# Recognition of an Apea-like HEPN domain by a minibinder

A site that mixes aromatic and charged side chains poses a double problem: a binder must cover the rings while leaving the charges paired or exposed to water. The Apea-like HEPN domain-containing protein from Alphaproteobacteria presented such a site to a 92-residue minibinder. All structures and binding outcomes described here were computed predictions, not measurements.

Target sequence: MRREGIDQDLRNLAFDFFYWFSRFEFALKEKRFLKSETTGARAEPNWDKFVKAHRAAYVVTPAGTALIAENPRRQIVGDPDHDFEDLPFSPNTADLDRVVAFAKTVRNNLFHGGKHGHDQWDDPDRMRRLLQLTITVLAELAALGDFGGDYDRYY

Starting binder: QLDDFSLGFEILFEFLLELAFEFYRNRAKKNGTPDIKDYDLTPEIVEEMRDAFEDILYDWFGDDDGDGYLTEEEIKDIVDEVMDEFEERLRQ

The two are predicted to dock like this:
């Protein structure tokens, strides 16, 4: 499945993923989950602050459980090509921490490969599962955070 | 150039361009001008669009928590290319 061979359904799913991921980070900033509150600094979304606020209340969902089970791996430096490793969780890492880390890993992996080795786009069935699971999880986390219109309104 | 990037970046460019049209249609509709051919692309709207797209790219690629793929200049260049293409297509 090469560039010209990526079917339209997978492209549409990637668009939905980009859209909802961007909306989630917009909503984080609107809800003041910021890395810096310094006046004049660029507003940067603070996922860790969101996780800290909701960790105790979060109950993993079927989509969250499936995302954890898919275990998307992060890119690392290899020789001659890039390589991948499991995320370095401890046994005590909570479900919300895992789900958020995996959602970010799914996003990052869309931009790796192609030029540097293993291309995530070469397994389109798994890519569809990861994108759909992450979109579903983002909506669930937006509900957990009570983001409302900050998440679901138009740009 | 975005042409030399991975497939993910090519799809990202396509996404931002479609988002530009969606953004513009929503503004036109709010202003009571449902046909975007009749709606005036003001500098204020252009800046609002540029800010939204820069925010997305900065959040993903612009700091230490991102992958750090893109410099500030590269982010602005991508947004410039998206806005140029959007404006060209708006003219037909």
């Amino acid at each position: 499945m090469r560039r010209e061979g990526i079917d339209q359904d997978l492209r549409n799913l990637a668009f939905d993923f980009f859209y909802w991921f961007s909306r989630f980070e917009f909503a984080l900033k609107e809800k003041r989950f910021l890395k810096s509150e310094t006046t004049g600094a660029r507003a940067e979304p603070n996922w860790d602050k969101f996780v800290k606020a909701h960790r105790a209340a979060y109950v993993v969902t079927p989509a969250g459980t499936a995302l954890i089970a898919e275990n998307p791996r992060r890119q690392i430096v290899g020789d001659p090509d890039h390589d991948f490793e499991d995320l370095p969780f401890s046994p005590n890492t909570a479900d919300l921490d895992r789900v958020v880390a995996f959602a970010k890993t799914v996003r990052n992996n869309l931009f790796h490969g192609g030029k540097h080795g293993h291309d995530q786009w070469d397994d389109p069935d798994r890519m569809r599962r990861l994108l759909q699971l992450t979109i579903t999880v983002l909506a669930e986390l937006a509900a957990l955070g009570d983001f409302g219109g900050d998440y679901d309104r138009y740009y | 150039q975005l042409d030399d990037f991975s497939l993910g970046f090519e799809i990202l460019f396509e996404f931002l361009l479609e988002l530009a049209f969606e953004f513009y249609r929503n503004r036109a509709k709010k202003n009571g001008t449902p046909d975007i051919k009749d709606y005036d692309l003001t500098p204020e709207i252009v800046e609002e669009m540029r800010d939204a797209f820069e925010d997305i790219l900065y959040d993903w690629f612009g700091d230490d928590d991102g992958d750090g793929y893109l410099t500030e200049e590269e982010i602005k260049d991508i947004v410039d290319e998206v806005m140029d293409e959007f404006e060209e297509r708006l003219r037909q």

The binder's first helix lay across target F15, F18 and Y19 and reached target Y154 and Y155. Its second helix and the following loop met target K29, K35, R42 and H112, and both helices touched target F111. Each mutant of the binder was made from, and compared with, the incumbent, meaning the best design so far.

## F9→H and F61→Y

Binder F9 and F61, one on each helix, both rested against target F111. With these substitutions, predicted affinity decreased sharply relative to the incumbent. Both new rings still touched target F111, and Y61 gained a hydrogen bond to the backbone of target R107. Added polarity may have cost more than that bond returned. The starting design stayed the incumbent.

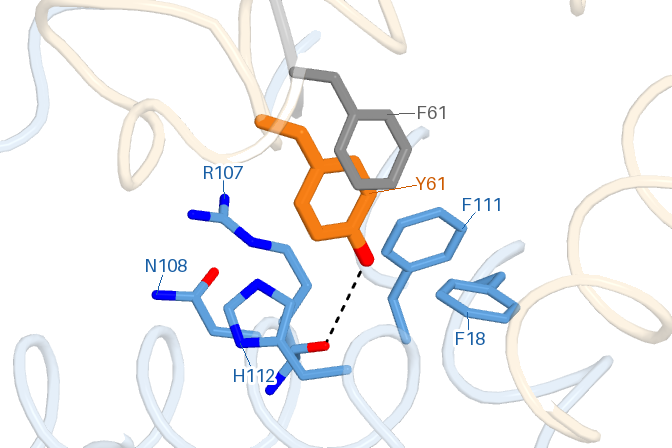
F61→Y near target R107 and F111, with the old side chain gray, the new one orange and target residues blue. Throughout, dashed lines are the polar contacts of just the one model drawn; some don't hold up in repeat predictions, and the text doesn't count them.

## F15→L and Y69→T

Binder F15 nestled among target F15, F18 and Y19, while binder Y69, in a loop, had no regular partner. The mutant was a large predicted regression and was dropped. It could not be placed reliably on the target. Leucine may have underfilled the aromatic cluster, although the loop substitution could also have been responsible.

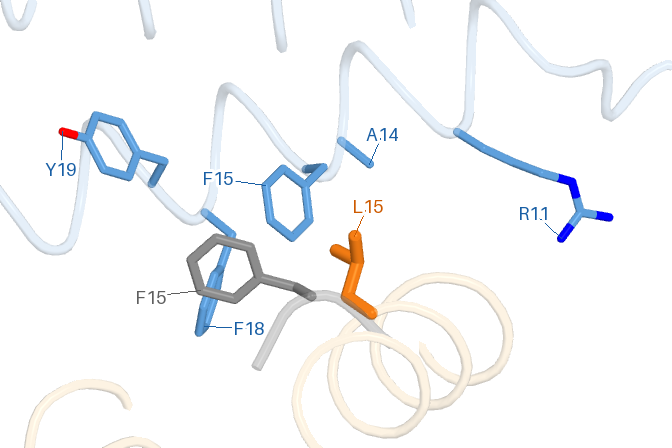
F15→L beside target F15, F18 and Y19.

## S6→K and F9→M

Binder S6, in a loop, hydrogen-bonded to the backbone of target F111, which binder F9 also touched. The pair had a roughly neutral influence on modelled binding and was not retained. K6 lost the bond, while M9 kept its contact, suggesting that a flexible nonpolar chain could replace the ring.

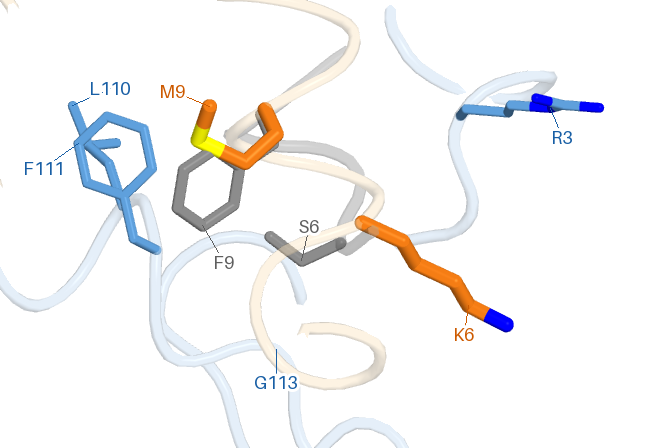
S6→K and F9→M near target F111 and G113.

## I56→S and Y69→E

Binder I56, on the second helix, leaned on target S22; binder Y69 had no lasting contact. These substitutions seemed to hurt predicted binding badly and were discarded. S56 lost touch with the target, while E69 hydrogen-bonded to target H112. Lost hydrophobic bulk at either position may have outweighed the new bond.

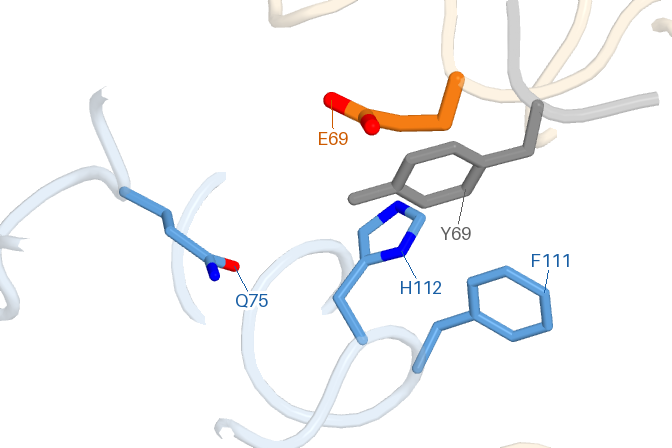
Y69→E near target Q75, F111 and H112.

## D55→E and Y69→F

Binder D55, on the second helix, only grazed target K29 and R42, and binder Y69 was unengaged. Computed affinity was much lower than the incumbent's. Yet E55 formed a salt bridge with target K29 and a backbone hydrogen bond with target R42, while F69 met target H112. These contacts did not explain the loss.

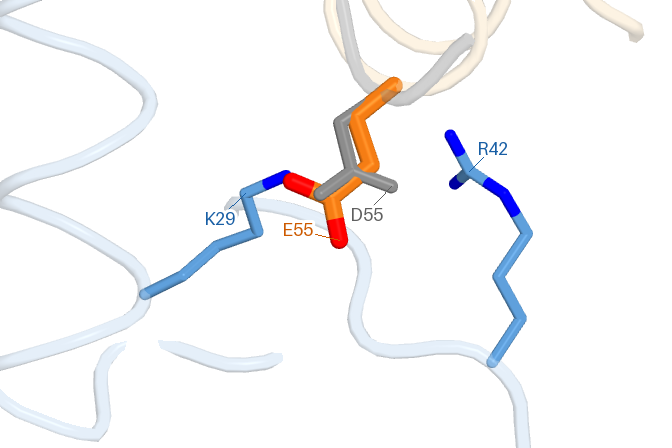
D55→E beside target K29 and R42.

## F9→A and F23→Q

On the first helix, binder F9 touched target F111 and binder F23 touched target Y155. Predicted affinity decreased relative to the incumbent, still the starting design. A9 kept its contact, but Q23 did not, and binder E14 lost its salt bridge to target R11. Reduced nonpolar coverage was a plausible cause.

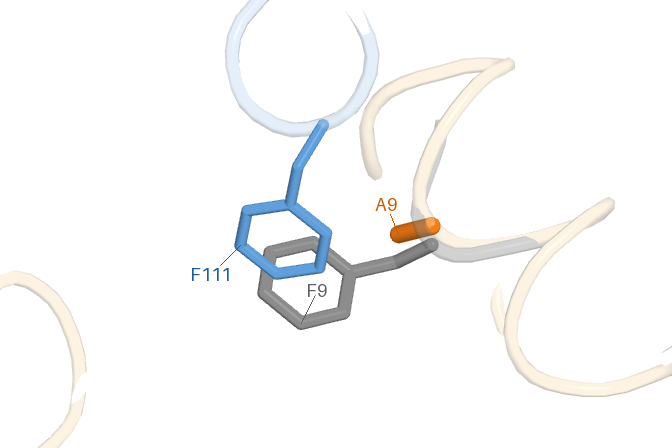
F9→A beside target F111.

## F15→I and F61→A

Binder F15 sat against target F15, F18 and Y19, and binder F61 against target F111. Replacing both gave a severe regression in modelled binding, with no dependable bound arrangement. Removing a ring from each helix probably sacrificed too much hydrophobic surface, though the effects could not be separated.

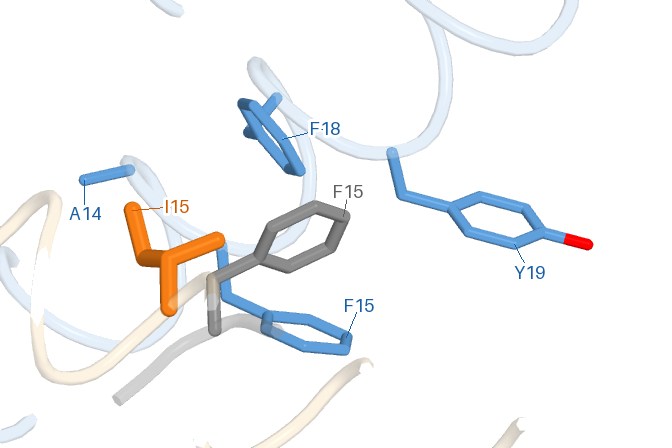
F15→I among target A14, F15, F18 and Y19.

## E14→F and D55→Y

Binder E14, on the first helix, paired with target R11 and touched target F15; binder D55 skirted target K29 and R42. The substitutions were predicted to disfavor binding strongly. The mutant's placement was uncertain, but exchanging carboxylates for bulky rings near positive charges may have spoiled the electrostatic match.

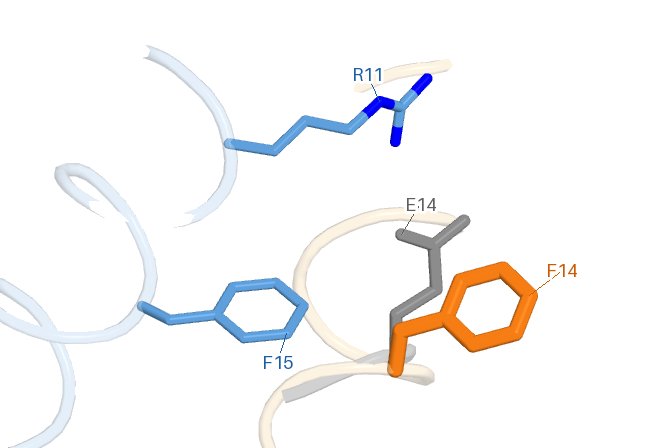
E14→F near target R11 and F15, with the mutant superimposed on the earlier design's pose.

## S6→L and W60→R

Binder S6 bonded to the backbone of target F111. Binder W60, on the second helix, lay among target F18, F21, S22, R107 and F111 and hydrogen-bonded to target E25. The pair appeared very damaging to predicted binding. No trustworthy complex emerged, perhaps because arginine brought a charge into a largely aromatic pocket.

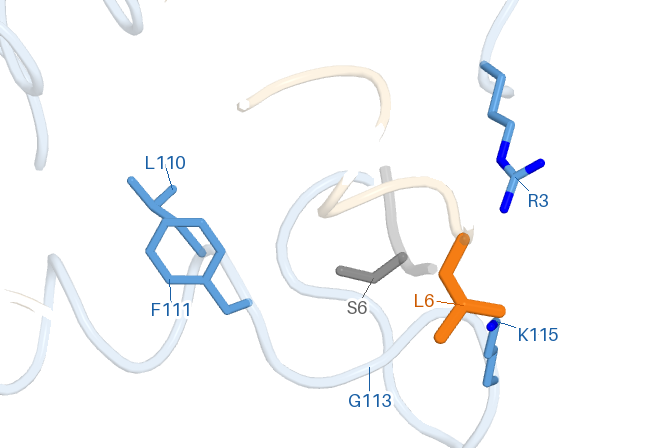
S6→L near target F111 and G113, with the mutant superimposed on the earlier design's pose.

## F23→Y and N26→Q

Binder F23 touched target Y155, while binder N26, a turn along, touched target Y154 and bonded to the backbone of Y155. Expected affinity was far lower than the incumbent's. Y23 made no persistent contact, and Q26 merely brushed target Y155. This region apparently had little tolerance for even modest enlargement.

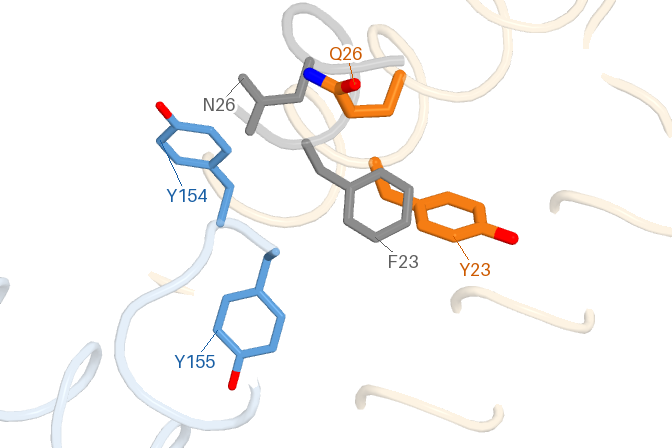
F23→Y and N26→Q beside target Y154 and Y155.

## L12→F and Y58→M

Binder L12, on the first helix, bridged target F18 and F111; binder Y58, on the second, lay along target R42. Predicted affinity fell steeply relative to the incumbent. Both replacements kept those partners, but binder L19 and F23 parted from target Y155. The first helix may have shifted, and neither substitution could be blamed alone.

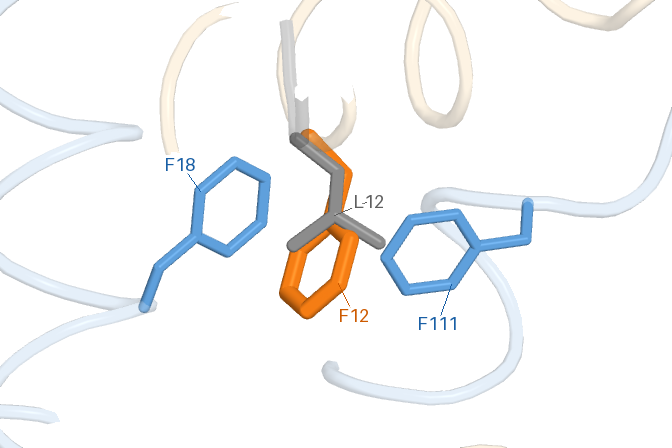
L12→F beside target F18 and F111.

## F23→W and Y58→E

Binder F23 contacted target Y155, and binder Y58 contacted target R42. The mutant was a major computed regression from the incumbent. E58 touched target R42 without forming a salt bridge, W23 found no stable partner, and binder L19 and N26 lost packing contacts. The indole may have been too large for its position.

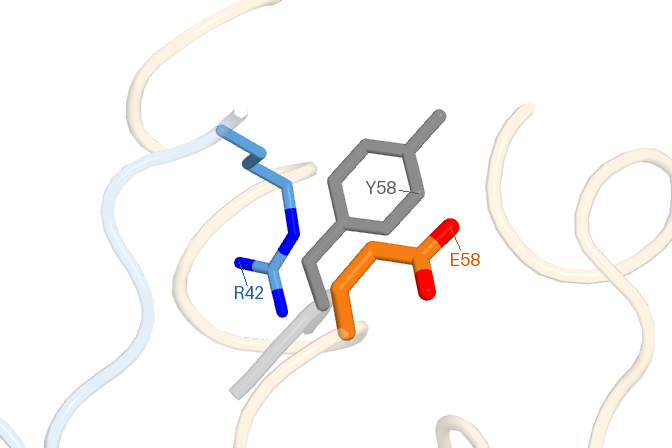
Y58→E beside target R42.

## I56→H and D67→L

Binder I56 touched target S22, while binder D67, in a loop, touched target N108 and hydrogen-bonded to target H112. Together the substitutions heavily disfavored modelled binding, leaving the starting design in place. H56 bonded to target S22, but L67 lost target H112 and scarcely reached N108. Releasing the loop or making position 56 polar could account for this.

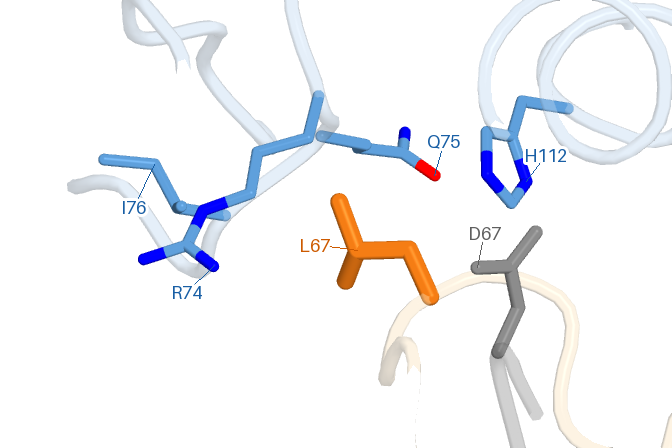
D67→L near target Q75 and H112, with the old binder superimposed on the new pose.

## K29→R and G68→V

Neither binder K29, on the first helix, nor binder G68, in a loop, had a consistent target contact. The pair seemed to help predicted binding, and this mutant became the incumbent. R29 remained unengaged, whereas V68 reached target F111. Extra nonpolar cover for that ring was the likelier explanation, although neither substitution was tested alone.

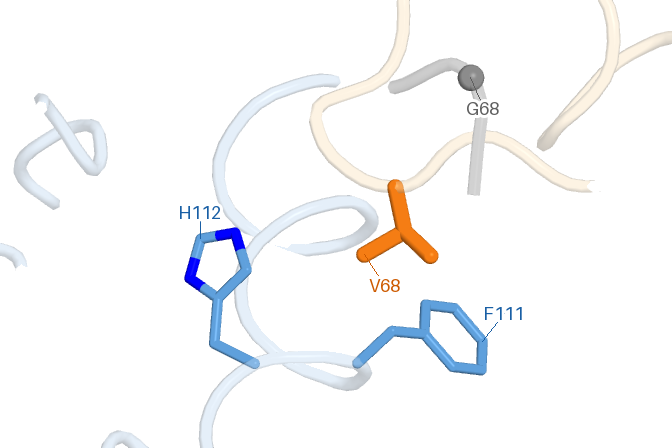
G68→V near target F111 and H112, with the old binder superimposed on the new pose.

## Y58→R and D67→Y

Binder Y58 lay against target R42, and binder D67 touched target N108 and bonded to target H112. Predicted affinity was lower than the new incumbent's. Y67 spread over target Q75, N108 and H112 without the hydrogen bond, and R58 stayed beside target R42. The missing bond or the neighboring positive charges may have been costly.

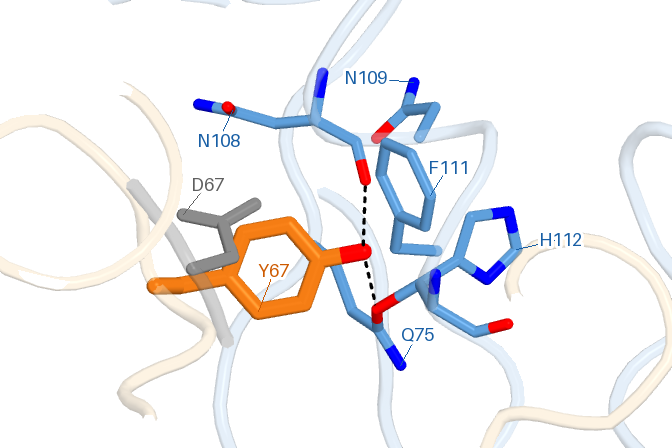
D67→Y near target Q75, N108 and H112.

## I11→L and L12→F

In the incumbent's first helix, I11 touched target F18 and W121, and L12 touched target F18 and F111. Computed affinity increased, and both substitutions were carried forward. L11 additionally reached target I6, R11 and F15, while F12 kept the old partners. Binder E18 gained a salt bridge to target R11, though binder W60 lost its bond to target E25. Fuller packing probably helped. Since L12→F had fared poorly alongside Y58→M in the starting design, its own contribution remained unclear.

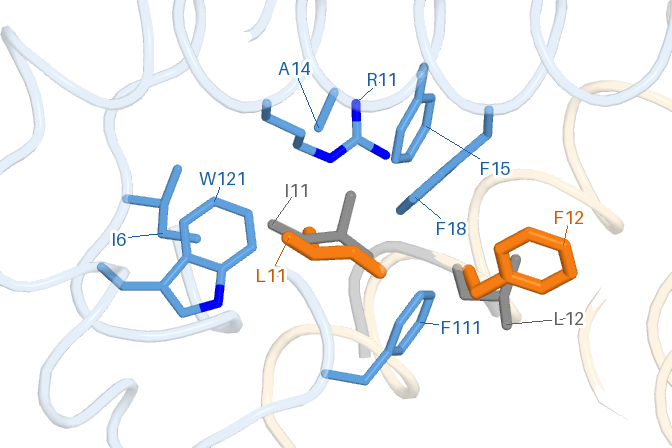
I11→L and L12→F among target I6, R11, F15, F18, F111 and W121.

## F23→L and F61→N

Binder F23 rested on target Y155, and binder F61 on target F111. The mutant was a predicted regression from the incumbent. L23 lost its partner, and N61 made only glancing contact with target F111 and H112. The smaller side chains presumably left the target's rings less covered.

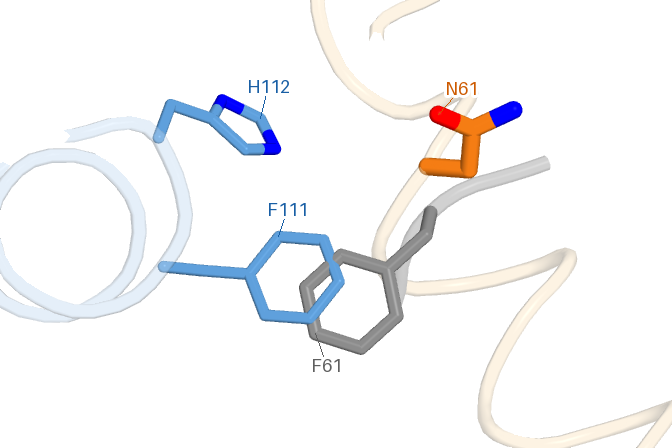
F61→N beside target F111 and H112.

## F9→L and Y58→L

Binder F9 met target F111, and binder Y58 met target R42. The substitutions had little net influence on predicted binding, so the incumbent stood. Both leucines preserved those contacts, suggesting that nonpolar bulk could serve here without an aromatic ring.

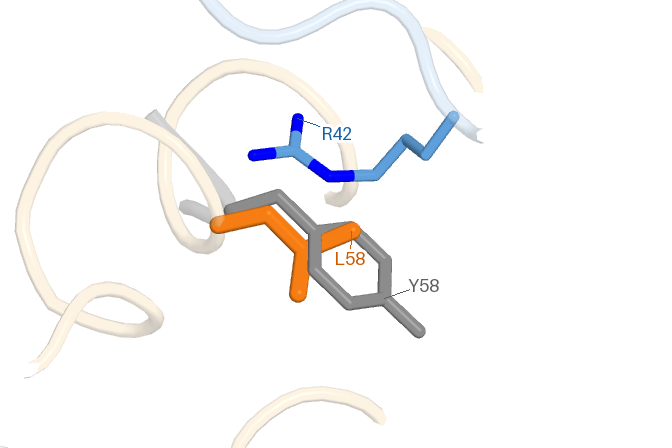
Y58→L beside target R42.

## The resulting design and the target's preferences

The best design carried I11→L, L12→F, K29→R and G68→V. It was predicted to bind better than the starting design, through a confidently modelled interface.

Final binder: QLDDFSLGFELFFEFLLELAFEFYRNRARKNGTPDIKDYDLTPEIVEEMRDAFEDILYDWFGDDDGDVYLTEEEIKDIVDEVMDEFEERLRQ

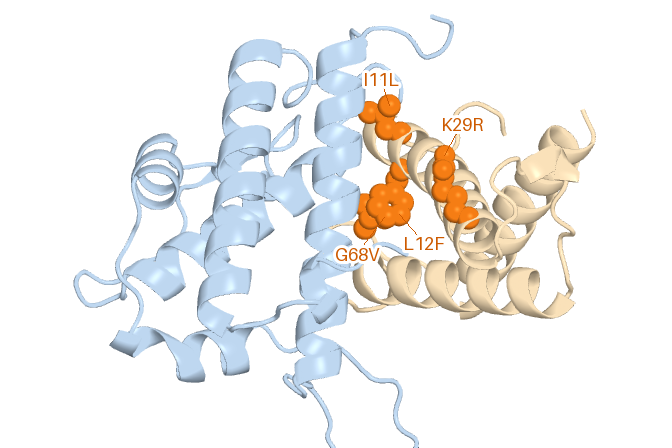
The final complex, with the target pale blue, the binder pale orange and side chains differing from the start as orange spheres.

The predictions favored close hydrophobic coverage of target F15, F18, Y19 and F111. The binder supplied it with aromatic F12, F15, W60 and F61, supported by aliphatic L11, L19 and V68. Binder position 9 accepted leucine or methionine, while the best designs kept isoleucine at position 56 and phenylalanine at position 23, both finally facing target Y155.

Around this core, the favored design had matched polar groups: binder E14 and E18 against target R11, binder D59 and D63 against target K29 and K35 respectively, and hydrogen bonds from binder N26 to the backbone of target Y155 and from binder D67 to target H112.

The predictions disfavored mutants that shrank binder F15, made positions 56, 60 or 61 more polar, replaced F23, or removed the carboxylates of E14 or D67. Because substitutions came in pairs, these assignments remained inferences. New hydrogen bonds and salt bridges repeatedly appeared in poorer mutants, whereas both predicted gains extended nonpolar contact while keeping the existing aromatic core.